# Design review: a minibinder against a YheU family protein

The target was a YheU family protein.

Target sequence: MSGRFIEVPYRMLPADTLDALLEGFVTREGYDTTDEGEGMTAWVRELKRQLERGELLIAHDLQTESTEVMTLAQWRAFGRELADDEEEG

Starting minibinder sequence: SRLRRLLRELERIIAEFLRRYRGGEGDPEDLLREYKRQVRAAYDLFERIDEEEGLSEEEIEEAMYLLAELRATIITADIEIRRAKRAAANQ

The predicted pose of the binder on its target:
């Protein structure tokens, strides 16, 4: 058990919840969604594929109580930083 | 076992939150904030139990699954509250 980020398996989220989470991520990251109906849907579908392939994961930060969508690389890098800052006892 | 008691408490916490939240009892943001605090305390207690007793991999997986379910509920409620705020702002 380590880190303040806890992975939430994307399959545990209701479909509507997952869609909304990914839509928020698309908007926050500034992806081009000028074709509102098709652009957003296409980006969300791509992010779902990345989740299925293990390239993205959903993490809950217990310290900030926020939910983040991050790449596996970001997850591993962030986990190392937290371990250095908090764990070495 | 302490783990068994913790798992029972987690089930009660999520059930009580969902009942109050779905029933429209009180301010949904206050309900979610209280629930988040309870989940954080439960995770801290889980870590202490593991440190003191050395839980098996099966026990850890069982606890982590239920803790993940509690967090999935937080994510869902947070999104629903944000959507409700957006809808109200559009009126």
């Amino acid at each position: 058990m380590s880190g303040r980020f806890i992975e939430v398996p994307y399959r545990m989220l209701p479909a509507d919840t997952l869609d909304a989470l990914l839509e928020g991520f698309v908007t926050r990251e500034g992806y081009d969604t000028t074709d509102e109906g098709e652009g957003m849907t296409a980006w969300v579908r791509e992010l779902k594929r990345q989740l299925e392939r293990g390239e993205l994961l959903i993490a809950h930060d217990l310290q900030t109580e926020s939910t983040e969508v991050m790449t596996l690389a970001q997850w591993r890098a962030f986990g190392r930083e937290l371990a250095d800052d908090e764990e070495e006892g | 076992s302490r783990l068994r008691r913790l798992l029972r408490e987690l089930e009660r916490i999520i059930a009580e939150f969902l009942r109050r939240y779905r029933g429209g009892e009180g301010d949904p943001e206050d309900l979610l904030r209280e629930y988040k605090r309870q989940v954080r305390a439960a995770y801290d207690l889980f870590e202490r139990i593991d440190e003191e007793e050395g839980l098996s991999e099966e026990e850890i997986e069982e606890a982590m699954y239920l803790l993940a379910e509690l967090r999935a509920t937080i994510i869902t409620a947070d999104i629903e509250i944000r959507r409700a705020k957006r809808a109200a702002a559009n009126q």

All structures and binding effects described here were predicted by computation, and none is an experimental finding.

## Mutant 1: Ile75Leu

Ile75, on the binder's third helix, packed against target Val8, Leu13 and Thr67. With Ile75Leu, the modelled complex seemed more loosely bound, and the starting design remained the running best.

The mutant could not be placed reliably on the target. Leucine is as large and hydrophobic as isoleucine but branches one carbon farther from the backbone, so shape probably mattered here.

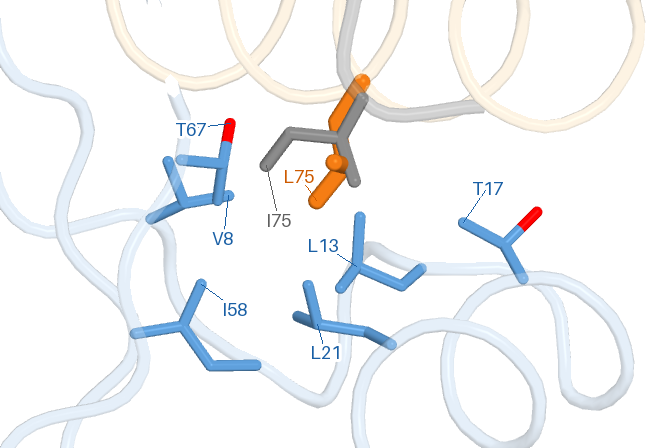
Ile75Leu near target Val8, Leu13 and Thr67, with the old side chain in gray, the new one in orange and target residues in blue. Here and below, any dashes link polar atoms that lie close in one sampled model; the description keeps to bonds found in a majority of the models.

## Mutant 2: Tyr43His

Tyr43, on the binder's second helix, lay against target Ile6 and Leu62. With Tyr43His in place, predicted binding rose, and this mutant became the running best.

His43 only grazed Ile6, so added contact did not explain the gain. A smaller ring may have let the two proteins settle together more easily.

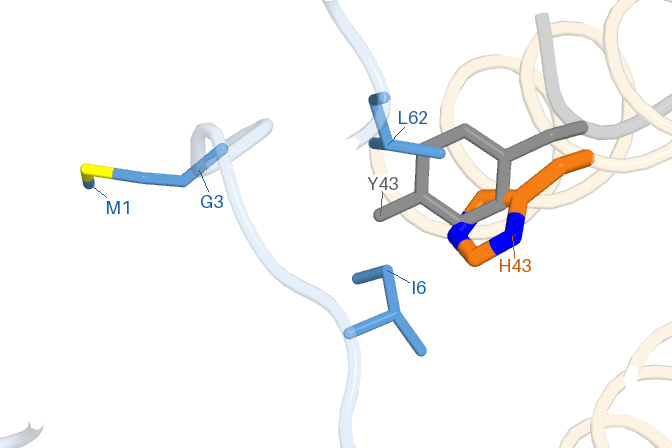
Tyr43His with target Ile6 and Leu62.

## Mutant 3: Ile75Leu

Ile75Leu was next tried alongside His43, in a design where Ile75 reached target Val8, Leu13, Leu21 and Thr67. The substitution was predicted to impair engagement severely, and the running best kept isoleucine.

Again, no trustworthy binding arrangement emerged. The change on the second helix had apparently not made this hydrophobic patch any more tolerant of leucine's shape.

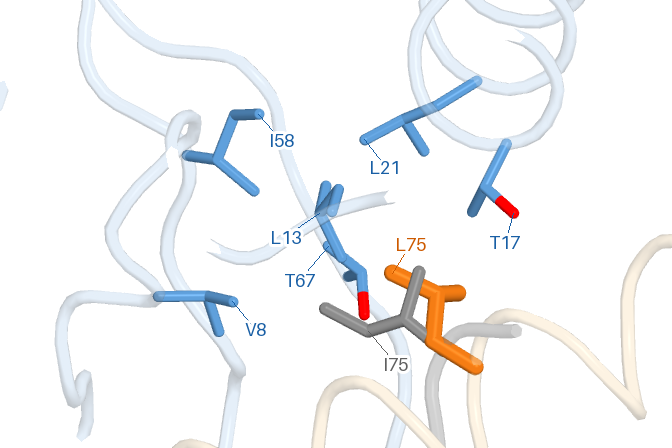
Ile75Leu with target Val8, Leu13, Leu21 and Thr67.

## Mutant 4: Glu69Ala/Asp78Arg/Ile79His

These substitutions all lay on the binder's third helix. Glu69 brushed target Met12, Asp78 had no consistent partner, and Ile79 rested on target Ala20 and Leu21. With Glu69Ala/Asp78Arg/Ile79His, the complex seemed more tightly bound in the prediction, and all three were carried forward.

Ala69 packed on Met12, Arg78 hydrogen-bonded to the backbone of target Glu65, and His79 lay against Asp16 and Thr17 on a target helix. Binder Thr76 exchanged its hydrogen bond to Thr17 for packing on target Pro14, while binder Arg83 gained a salt bridge with Asp16. Shedding negative charge plausibly suited a surface bearing Asp16 and Glu65, but no single substitution could be credited.

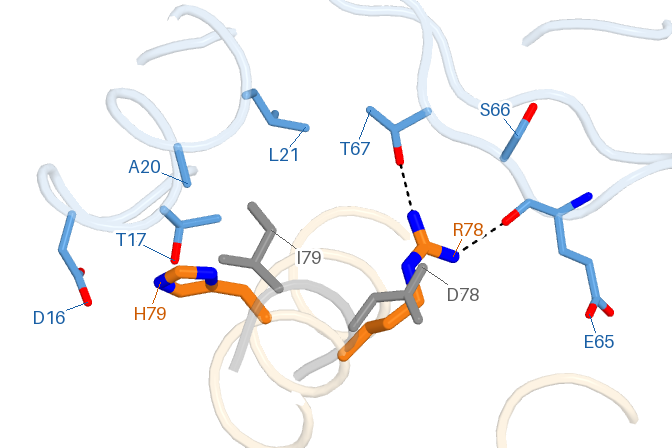
Asp78Arg and Ile79His with target Asp16, Thr17, Ala20, Leu21 and Glu65.

## Mutant 5: Glu47Tyr

Glu47, on the binder's second helix, touched Ser2 near the target's amino terminus. With Glu47Tyr in place, computed binding stayed about level, and the substitution was not retained.

Tyr47 made only glancing contact with target Ile6, and binder Arg71 gained hydrogen bonds to target His60, including its backbone. These brought no clear benefit, suggesting that position 47 was peripheral.

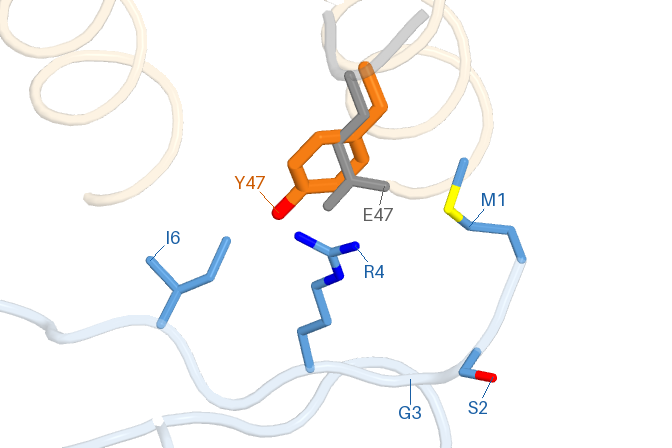
Glu47Tyr with target Ser2 and Ile6.

## Mutant 6: Ile75Leu

In the running best, binder Ile75 now sat among target Val8, Leu13, His60 and Thr67. On taking on Ile75Leu, the binder was expected to engage its target far less well, and the substitution was dropped.

The prediction once more gave no dependable placement. The same direction of effect in three backgrounds suggested a preference for isoleucine's shape that outlasted changes to its neighbours.

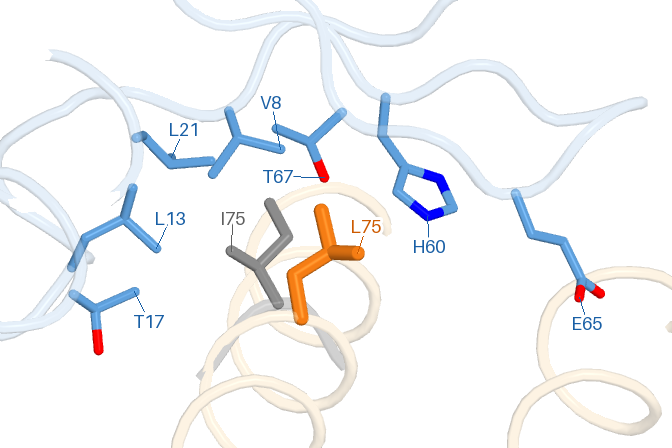
Ile75Leu, laid onto the earlier design's pose, with target Val8, Leu13, His60 and Thr67.

## Mutant 7: Tyr65Leu

Binder Tyr65, on the third helix, packed against Met12 on a target helix. With Tyr65Leu, the predicted complex seemed much more loosely bound, so tyrosine stayed.

The mutant's position on the target was too uncertain to read contacts from. Methionine sulfur often packs favorably against aromatic rings, and the shorter leucine may have been unable to replace that broad face.

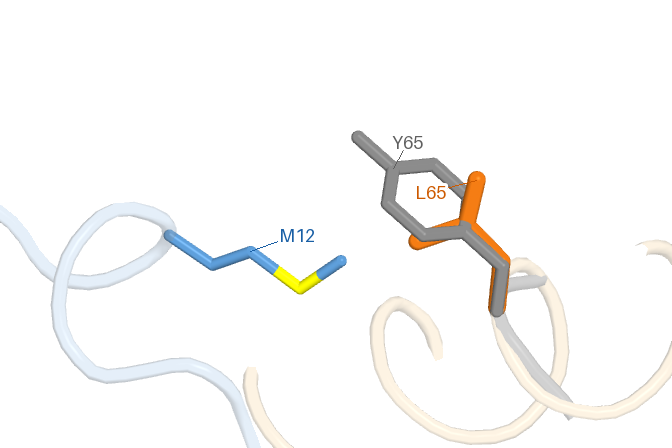
Tyr65Leu, laid onto the earlier design's pose, with target Met12.

## Mutant 8: Arg40Glu

Arg40, on the binder's second helix, formed a salt bridge with Glu65 on a target strand. With Arg40Glu in place, predicted binding fell, and the running best was unchanged.

Glu40 made no lasting contact with the target. The substitution both removed the bridge and brought negative charge toward Glu65, and this mutant alone could not separate those effects.

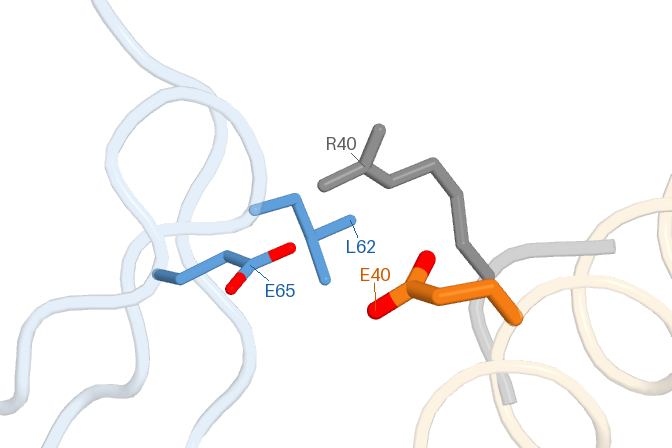
Arg40Glu with target Leu62 and Glu65.

## Mutant 9: His43Met

Binder His43 lightly touched target Ile6 and Leu62. Taking on His43Met was predicted to impair engagement greatly, and histidine was kept.

No reliable bound structure was obtained, although methionine might seem a natural partner for these hydrophobic residues. Taken with the tyrosine result, this hinted that a compact ring fitted better than a larger ring or a flexible chain, but the contacts did not establish why.

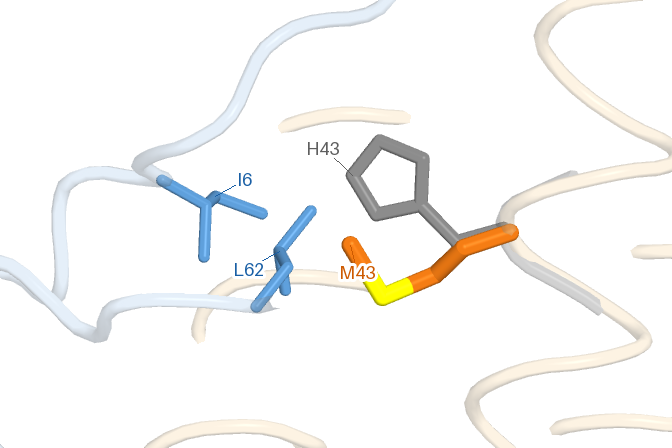
His43Met, laid onto the earlier design's pose, with target Ile6 and Leu62.

## Mutant 10: Ile75Lys

Binder Ile75 was still packed against target Val8, Leu13, His60 and Thr67. With Ile75Lys, the modelled complex seemed far more loosely bound, and the mutant was set aside.

Its docking on the target was uncertain. Lysine would put a charge into a largely nonpolar patch, which is probably costly. Since uncharged leucine also fared poorly, the site appeared to need isoleucine's shape as well as its hydrophobicity.

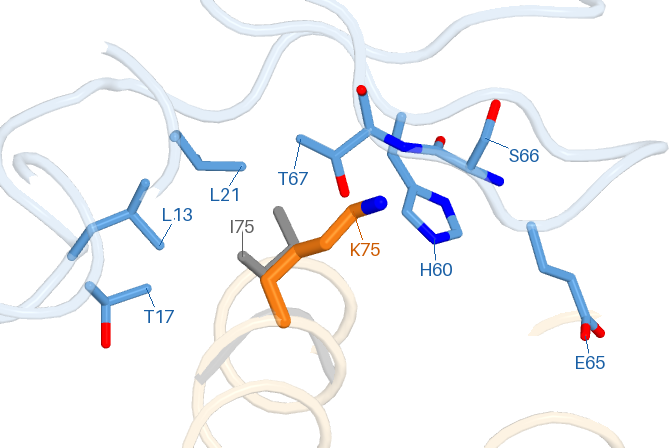
Ile75Lys, laid onto the earlier design's pose, with target Leu13, His60, Glu65 and Thr67.

## Mutant 11: Ile74Gly

Ile74, on the binder's third helix, had only marginal contact with target His60. With Ile74Gly in place, computed binding fell steeply, so isoleucine was retained.

Gly74 had no stable target partner. Binder Lys36 lost its packing and salt bridge with target Glu65, and binder Arg71 left target Ile6, although binder His79 gained target Ala20. Glycine destabilizes helices and leaves a gap where a side chain was, so these scattered changes may have reflected a less well supported binding helix.

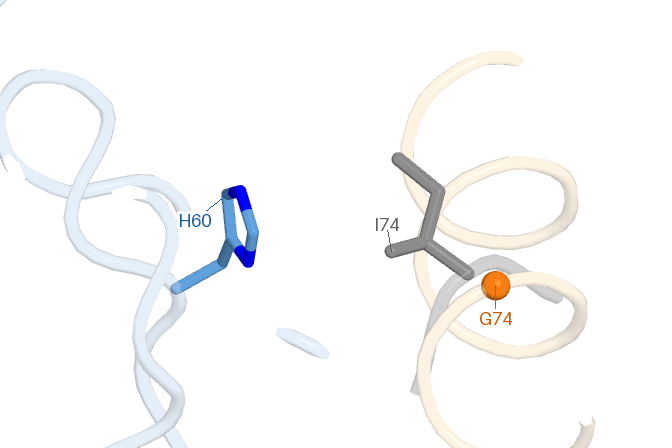
Ile74Gly with target His60.

## Mutant 12: Lys36Asp

Lys36, on the binder's second helix, packed against target Glu65 and formed a salt bridge with it. With Lys36Asp, the binder's engagement was expected to be impaired, and the running best kept lysine.

Asp36 placed its negative charge close to Glu65. Binder Arg40 picked up packing on that glutamate, while binder Arg71 lost contact with target Ile6. Replacing attraction with repulsion was the likeliest cause of the decline.

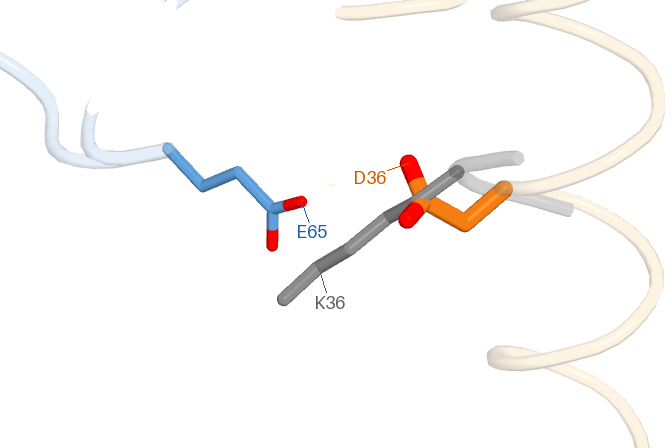
Lys36Asp with target Glu65.

## Mutant 13: Arg40Gly

This substitution returned to binder Arg40, a salt-bridge partner of target Glu65. With Arg40Gly, the predicted complex seemed about as tightly bound, and the running best stood.

Gly40 made no persistent target contact, so the bridge appeared dispensable, perhaps because binder Lys36 could pair with the same glutamate. The earlier penalty for Arg40Glu therefore probably came from the added negative charge.

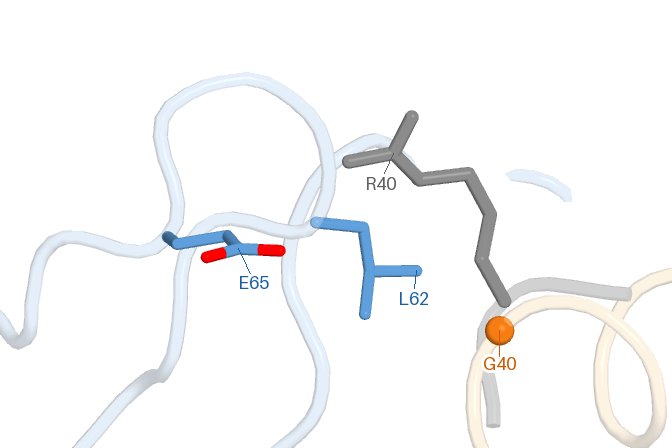
Arg40Gly with target Leu62 and Glu65.

## Mutant 14: Arg83Leu

Arg83, far along the binder's third helix, formed a salt bridge with target Asp16. With Arg83Leu in place, modelled binding stayed roughly level, and the substitution was not adopted.

Leu83 found no regular partner on the target. Salt bridges at an interface's edge compete with water and often add little, which may have applied here. This bridge was thus unlikely to explain the gain in mutant 4.

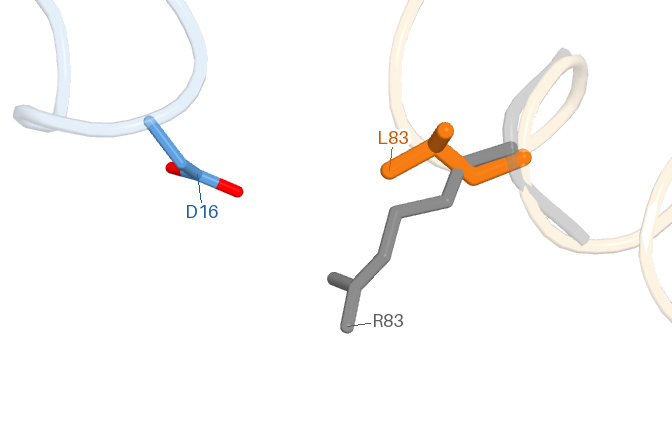
Arg83Leu with target Asp16.

## Mutant 15: Arg78Tyr

Binder Arg78, on the third helix, donated a hydrogen bond to the backbone of target Glu65. Taking on Arg78Tyr was predicted to weaken engagement sharply, so arginine remained.

Tyr78 held no consistent target contact. Binder Arg71 also lost target Ile6, while binder His79 gained target Ala20. Arginine's reach and positive charge probably suited this acidic strand in a way that neither tyrosine nor the original aspartate could.

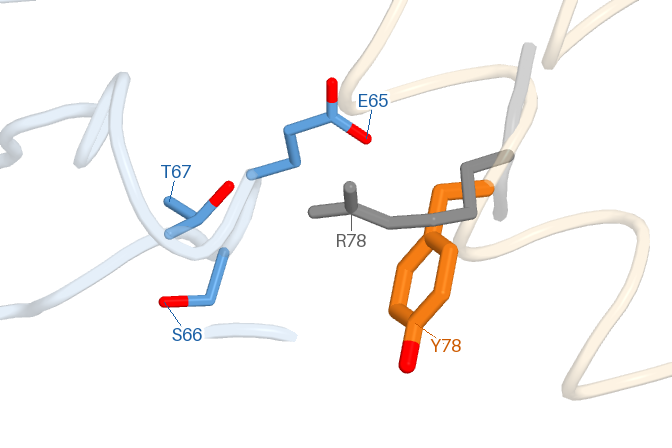
Arg78Tyr with target Glu65, Ser66 and Thr67.

## Mutant 16: Arg71Val

Arg71, on the binder's third helix, lay against target Ile6, His60 and Leu62. With Arg71Val, the computed complex seemed more tightly bound, and this mutant became the running best.

Val71 packed on target Ile6, Val8 and His60. Binder Ile75 gave up its contact with Val8, and binder Arg40 took over packing on Leu62. A short, nonpolar side chain probably fitted this mostly hydrophobic surface better than a long, charged one.

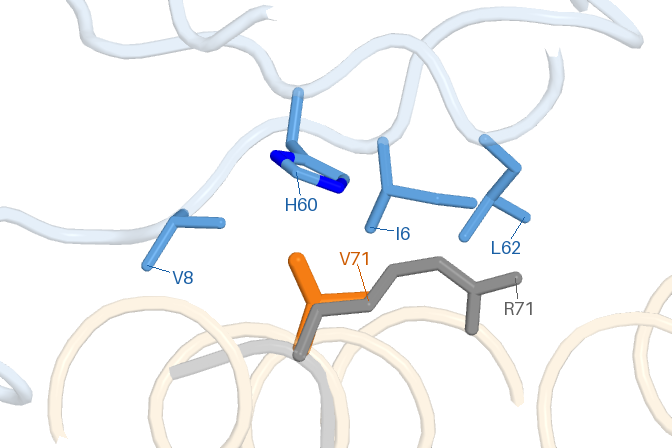
Arg71Val with target Ile6, Val8, His60 and Leu62.

## The final design

The best design overall carried Tyr43His/Glu69Ala/Arg71Val/Asp78Arg/Ile79His. It was predicted to bind far better than the starting design, and its interface was modelled with confidence.

Final sequence: SRLRRLLRELERIIAEFLRRYRGGEGDPEDLLREYKRQVRAAHDLFERIDEEEGLSEEEIEEAMYLLAALVATIITARHEIRRAKRAAANQ

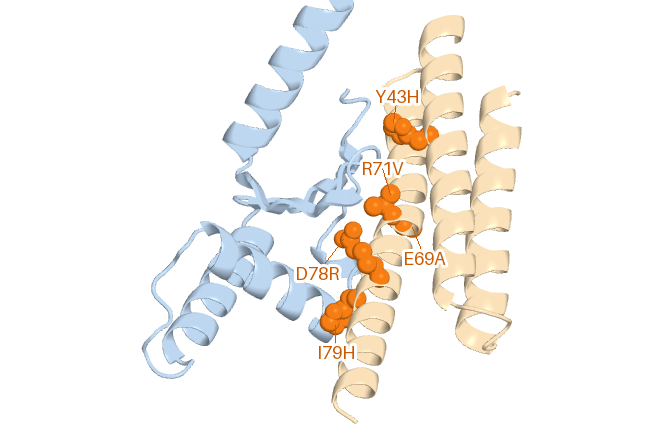
The whole final complex, with the target in pale blue, the binder in pale orange and side chains that differ from the start as orange spheres.

## What this target wants from a binder

The predictions favored a nonpolar core on the binder's third helix. Ile75 covered target Leu13, His60 and Thr67, and tolerated neither leucine nor lysine. A compact Val71 suited target Ile6, Val8 and His60. Target Met12 was best met by aromatic Tyr65, with binder Ala68, Ala69 and Ala72 packed around it. On the second helix, histidine was preferred to tyrosine or methionine at position 43, beside target Ile6 and Leu62.

Around target Glu65, the predictions favored binder Lys36 for a salt bridge and binder Arg78 for hydrogen bonds to the Glu65 backbone and Thr67. Binder His79 lay on target Asp16, Thr17 and Ala20, though neither it nor Ala69 was tested alone. Binder positions 47 and 83 looked permissive, and position 40 could lose its arginine. The changes to avoid, on these predictions, were acidic residues at 36 or 40, tyrosine at 78, leucine at 65, and glycine at 74, where a residue with little direct contact still appeared to support the interface.